Editing a nanobody against an Actinomycetes DUF4232 domain-containing protein

Target sequence: MTTVSRRLGALLSAGALLAACDAPGPPPLPPTPPPTATTAACVDGVRLTAGPVDAASGLRAMGIVLENCGTRPYTLHGFPVVRVLDDQRAAVDVTVGNGSEPVSAKDSWDAPARAVTVPPGGTARARVLWRNTVTAGDPVIATYLSVAPTKGAKEQLLTPDGGLDLGTTGRLAVNAWTDAG

Starting nanobody sequence: QVQLVESGGGLVQAGGSLRLSCAVSGRISSRHFMGWFRQAPGKEREFVAGILWNGGGTYVADSAKGRFTISRDNAKNSVYLQMDSLKPEDTALYYCAALENSSGYGFLKSSRFDYWGQGTQVTVSS

Predicted complex (target, then binder):
Amino acid sequence: MTTVSRRLGALLSAGALLAACDAPGPPPLPPTPPPTATTAACVDGVRLTAGPVDAASGLRAMGIVLENCGTRPYTLHGFPVVRVLDDQRAAVDVTVGNGSEPVSAKDSWDAPARAVTVPPGGTARARVLWRNTVTAGDPVIATYLSVAPTKGAKEQLLTPDGGLDLGTTGRLAVNAWTDAG
Amino acid sequence: QVQLVESGGGLVQAGGSLRLSCAVSGRISSRHFMGWFRQAPGKEREFVAGILWNGGGTYVADSAKGRFTISRDNAKNSVYLQMDSLKPEDTALYYCAALENSSGYGFLKSSRFDYWGQGTQVTVSS
Repeated sequence: MTTVSRRLGALLSAGALLAACDAPGPPPLPPTPPPTATTAACVDGVRLTAGPVDAASGLRAMGIVLENCGTRPYTLHGFPVVRVLDDQRAAVDVTVGNGSEPVSAKDSWDAPARAVTVPPGGTARARVLWRNTVTAGDPVIATYLSVAPTKGAKEQLLTPDGGLDLGTTGRLAVNAWTDAG
Repeated sequence: QVQLVESGGGLVQAGGSLRLSCAVSGRISSRHFMGWFRQAPGKEREFVAGILWNGGGTYVADSAKGRFTISRDNAKNSVYLQMDSLKPEDTALYYCAALENSSGYGFLKSSRFDYWGQGTQVTVSS
């Protein structure tokens, strides 16, 4: 509840000048565009999309889909380059390993690192894995994955649903790119 | 806004069990972190257990590991603390709390939590 303020200018006997008289209201704003479905940006011919986070018995997995939204073939070399960031986009001290070990002994998405050429409109996939184990120390939840499709490419931010609940593990694994068909 | 109402406290003999419930109303997202805290007379409020609203991450204080289990029921918008093998040292006022954004370190500290219930008393007789 705010006290009604007195306006100094309003105390003069020139009441009409308080005119705040029927000044026309501002013109109506243009219509707000309809909300757009969230669509990942096309960055240098690459669109990265995070899948849902699958969780079982403390293990988390999230697919990454790469779409070639450019006009030329895009060649991927082995693994996505991944960094883990907090909500202020500062690096979290996490070791990112190529391949599912030691985070998981097996992952059906693990493939040998190789070059994968994605035609325009085509896709490739990889998956990130982490555990939420807490042993000793202060657990952490990270907010973003910063992902470059290949070394030297521009990074794109992915936001895993519910965050990256890394516990005290300090580890995240990523699969090599494979052709998604 | 989030509103929290605890229930299920009471008197129980050592070795017994209780289940605390926290009914949650208001807007909840997958980024919300729900926690149980307790405060014994003359002591500071301490973290007991917590769970991410998406059901993924659970956290249990060392004093409660192996004895207390936290769970969530989305259909009932509720968080539960199952307390087994209760000891007289567990006697305290138990609070449900919610943290709106659980990112980073230190998210288990009471000072991080945005919403609090009024508490439910647990008394464990020897």

The site is a patch of strands and loops where nonpolar residues lie among aspartates. The nanobody's CDR3 runs along target residues D138 to I141 and reaches D87 and T143. CDR2 meets the target's R60, V134, P139 and D165, while S30 in CDR1 hydrogen-bonds to its D161.

Numbering is sequential along each chain, with no antibody scheme. All structures and outcomes here are model predictions, untested by experiment. Each mutant is compared with the baseline, the best design so far.

Y105V, in CDR3, decreases predicted affinity. The tyrosine lies against the target's D138 and V140, and with valine the complex cannot be modelled reliably. A short, branched side chain probably cannot cover the same surface as the ring.

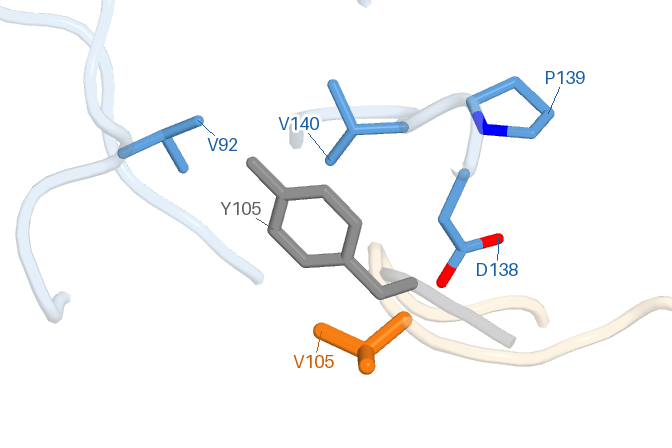
Y105V overlaid on the baseline pose near target D138, P139 and V140, with the old side chain gray, the new one orange and target residues blue. Dashes in these pictures mark polar contacts in a single prediction; the discussion ignores those that don't recur across predictions.

With Y59M, in CDR2, predicted affinity decreases. Y59 rests on the target's V134 and P139, whereas the mutant has no dependable placement. Methionine is hydrophobic too, but its flexible chain may be a poor substitute for a flat ring against proline.

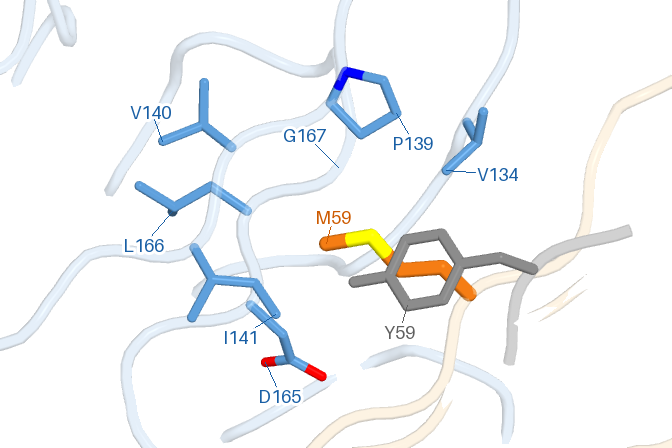
Y59M with target V134, P139 and I141.

S102F, in CDR3, decreases predicted affinity. The serine only grazes the target's I141. Phenylalanine could in principle pack against that isoleucine, but the binding mode becomes uncertain, perhaps because the ring needs too much room.

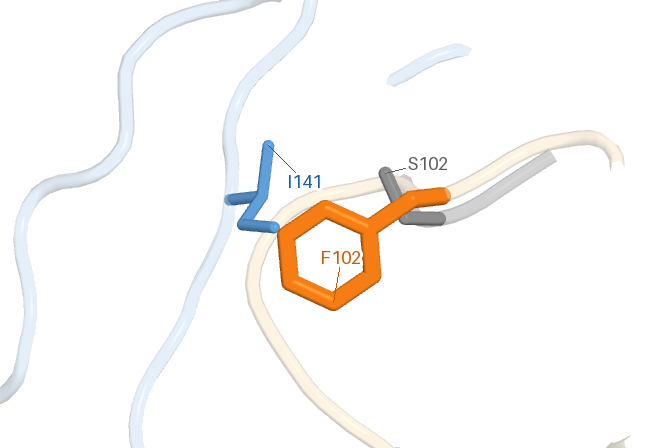
S102F overlaid on the baseline pose beside target I141.

Predicted affinity also decreases for S102W. The serine's faint contact with target I141 gives way to no clear arrangement, as might be expected if bulk is the difficulty.

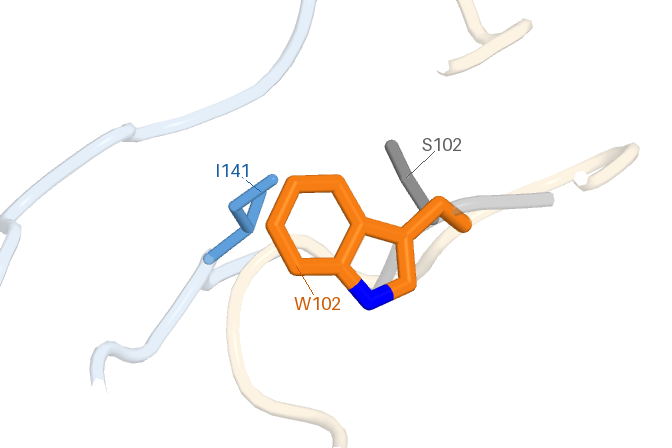
S102W overlaid on the baseline pose beside target I141.

R31Q+G104H decreases predicted affinity. In CDR1, R31 just brushes the target's T143 and G163, while G104 in CDR3 makes a backbone-to-backbone hydrogen bond with its I141. The mutant finds no convincing fit. Histidine might crowd that close approach, but the edits cannot be separated.

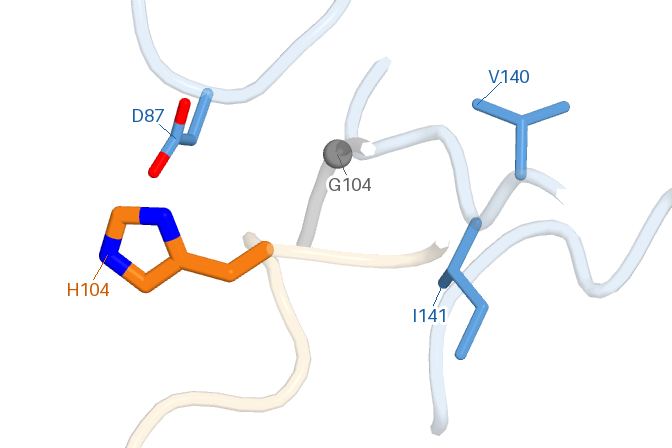
G104H overlaid on the baseline pose near target D87, V140 and I141.

For G57R, in CDR2, predicted affinity decreases. The glycine sits at the edge of contact with the target's R60, N132 and D165, and the arginine version cannot be positioned reliably. Its size or repulsion from R60 may outweigh any attraction to D165.

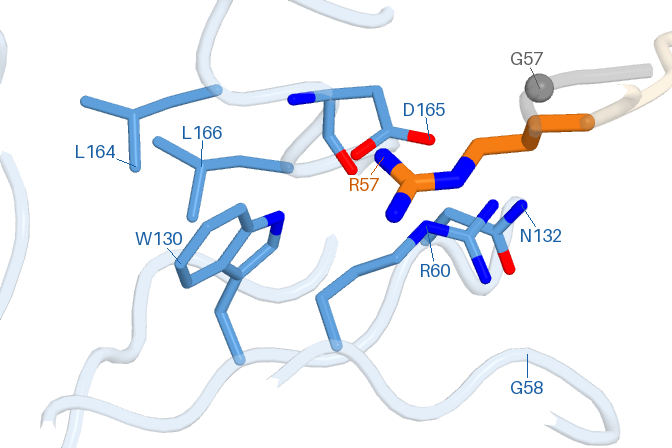
G57R overlaid on the baseline pose near target R60, N132 and D165.

G56D+Y59F decreases predicted affinity and leaves the docking uncertain. In the baseline, the G56 backbone hydrogen-bonds to target R60, and Y59 covers target V134 and P139. The new carboxylate in an aspartate-rich site could be responsible, as could the loss of the tyrosine hydroxyl.

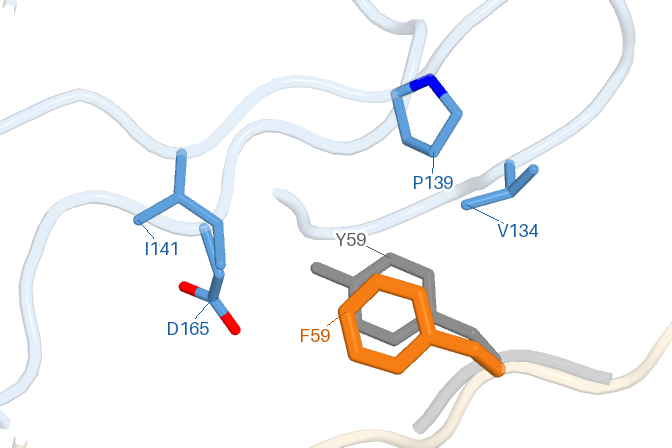
Y59F overlaid on the baseline pose near target V134, P139 and D165.

Predicted affinity decreases with L52K+Y105L. L52 in CDR2 leans on the target's D165, and Y105 on its D138 and V140. Although lysine could pair with D165, no trustworthy complex emerges. Removing the ring at 105 was unfavorable with valine, so the lysine need not be the cause.

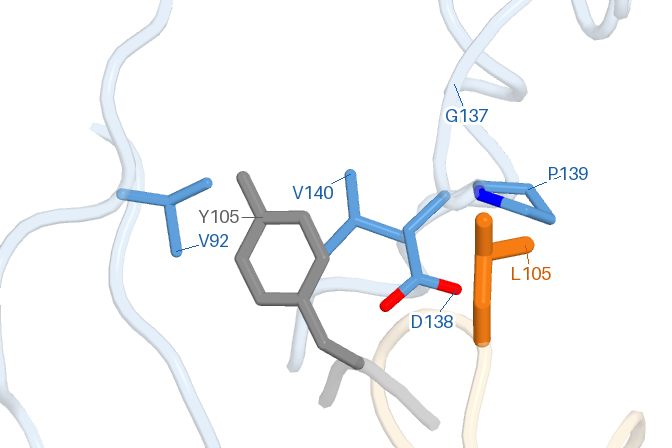
Y105L overlaid on the baseline pose near target D138, P139 and V140.

S102Y decreases predicted affinity. Where serine lightly touches target I141, tyrosine yields no settled geometry. Like phenylalanine and tryptophan, it seems too large for this position, even with a hydroxyl.

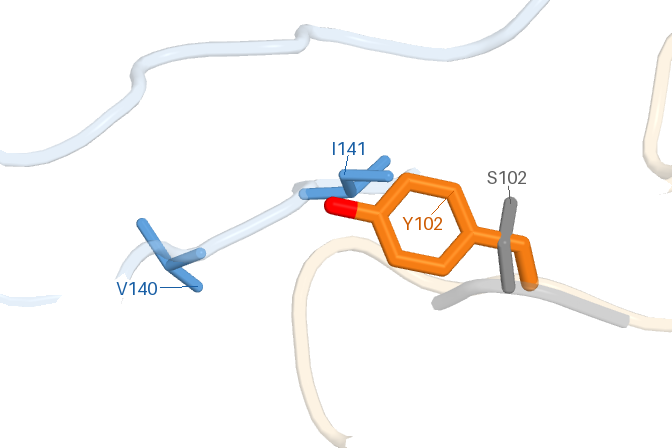
S102Y overlaid on the baseline pose near target V140 and I141.

With L108I, in CDR3, predicted affinity decreases. The leucine contacts the target's P139, and the mutant's orientation is unresolved. The contacts do not explain such sensitivity to an isomer, though branching nearer the backbone could disturb the loop.

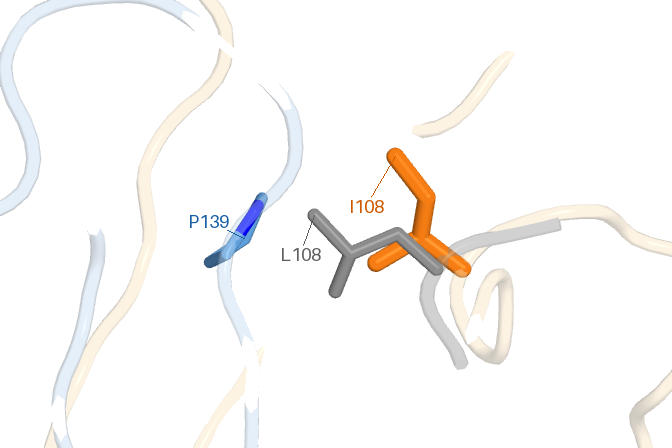
L108I overlaid on the baseline pose beside target P139.

G57A+S102A increases predicted affinity greatly and becomes the baseline. The pose shifts, and A57 now packs against the target's D165, which glycine only skimmed. A102, like the serine, scarcely reaches target I141. A methyl at 57 may fill a small gap or steady CDR2, but neither edit is tested alone, so the gain belongs to the pair.

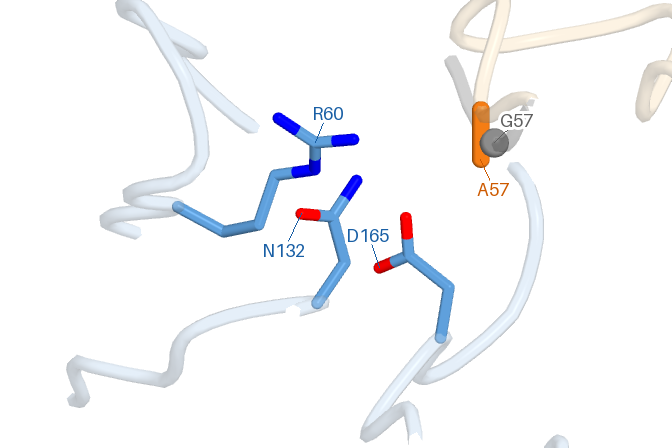
G57A near target R60, N132 and D165, with the old binder overlaid on the new pose.

G56R increases predicted affinity and is carried forward. In the current baseline, G56 no longer holds any steady target contact. R56 lies across the target's V53, A55 and R60, and hydrogen-bonds to R60 through its own backbone and to the backbone of D161. The pose moves again, and the nanobody's Y105 loses a contact with target P139. Arginine plausibly more than compensates because it combines a long stem for packing with a hydrogen-bonding tip.

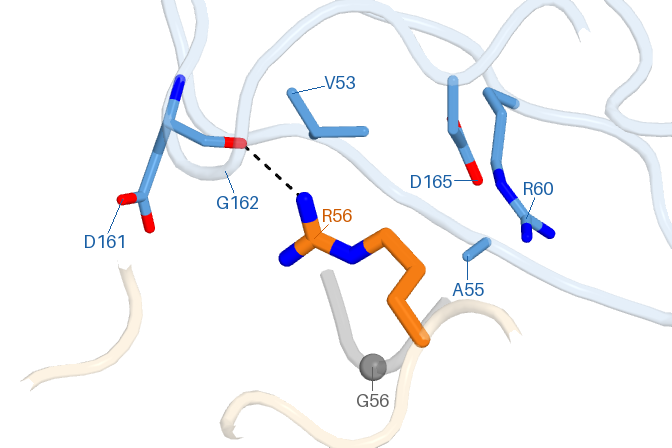
G56R with target V53, A55, R60 and D161.

Predicted affinity decreases sharply for R56N+F107S, and no credible complex remains. Asparagine is probably too short to reproduce the arginine's reach across target V53, A55, R60 and D161. In CDR3, serine removes the ring that covers target P139, V140 and I141. Either loss could account for the result.

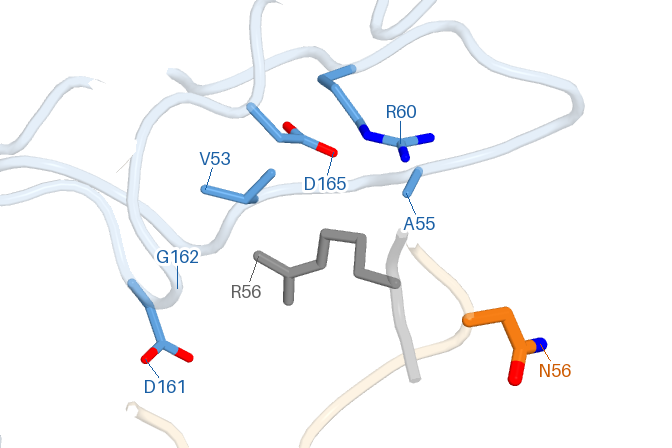
R56N overlaid on the baseline pose near target V53, A55, R60 and D161.

A102V increases predicted affinity and joins the baseline. Valine turns alanine's marginal touch on target I141 into real packing. It appears large enough to reach the isoleucine yet compact enough to fit, although the aromatics were tried on an earlier baseline.

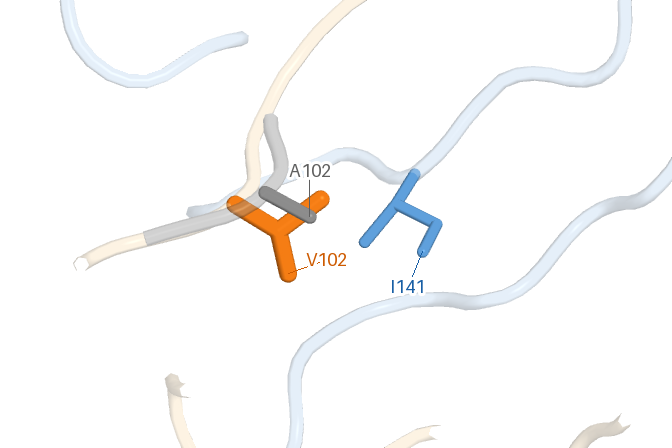
A102V beside target I141.

With G104V, predicted affinity decreases steeply. Glycine pairs its backbone with that of target I141, and the valine mutant has no well-defined binding mode. Together with the earlier histidine mutant, this suggests that the loop has little room for a side chain here or needs a conformation that favors glycine.

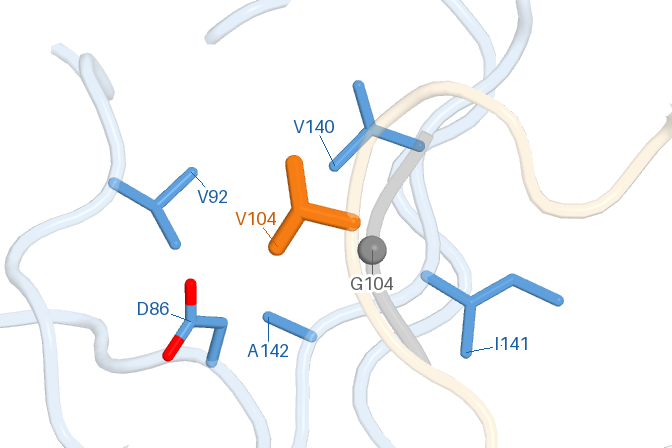
G104V with target V140, I141 and A142.

S103A+Y105G brings a large decrease in predicted affinity. A103 still packs against target D87, but lacks the serine's hydrogen bonds to the D87 backbone and T143. G105 only skims target P139 and V140, where tyrosine lay against D138 and V140. The hydrogen bonds from nanobody S30 to target D161 and from the nanobody's G106 backbone to target D138 also disappear. The interface seems to loosen beyond the edited positions, though each edit's share is unknown.

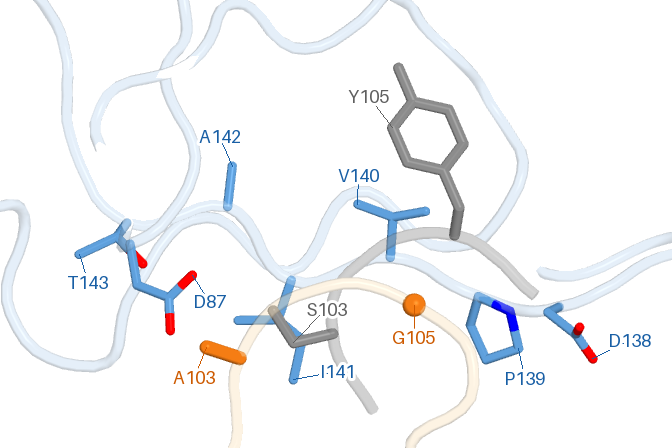
S103A+Y105G with target D87, D138, P139, V140 and T143.

The best design carries G56R+G57A+S102V relative to the start. Its predicted affinity is greatly increased, and its interface is modelled with confidence.

Final nanobody sequence: QVQLVESGGGLVQAGGSLRLSCAVSGRISSRHFMGWFRQAPGKEREFVAGILWNGRATYVADSAKGRFTISRDNAKNSVYLQMDSLKPEDTALYYCAALENVSGYGFLKSSRFDYWGQGTQVTVSS

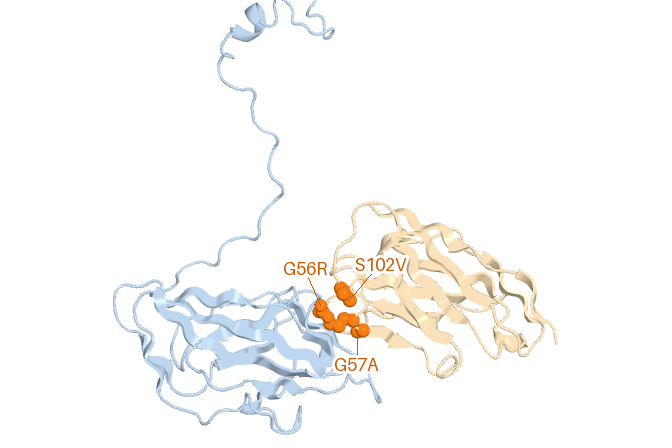
The final complex, with the target pale blue, the nanobody pale orange and side chains that differ from the start as orange spheres.

The predictions favor a binder that follows the target's D138 to I141 stretch closely and covers its nonpolar surface. In the nanobody's CDR3, that means glycine at 104 for backbone pairing with I141, tyrosine at 105 against D138 and V140, leucine at 108 on P139, and a compact hydrophobic residue, valine, at 102 against I141. F107 adds packing and S103 adds hydrogen bonds to D87 and T143, though both were changed only alongside other edits. G106 and S30 hydrogen-bond to target D138 and D161, and neither was varied.

In CDR2, the predictions favor arginine at 56, spanning target V53, A55, R60 and D161, and tyrosine at 59 on V134 and P139. Alanine at 57, against D165, is part of a favorable pair of edits, and L52 ends up packed on target I141.

The models argue against aromatics at 102, added side chains at 104, arginine at 57, and aliphatic replacements for the tyrosines at 59 and 105. Even isoleucine at 108 is disfavored. The site's many aspartates do not make positive charge useful everywhere: arginine is predicted to help at 56, where it can both pack and hydrogen-bond, and to hurt just one position away.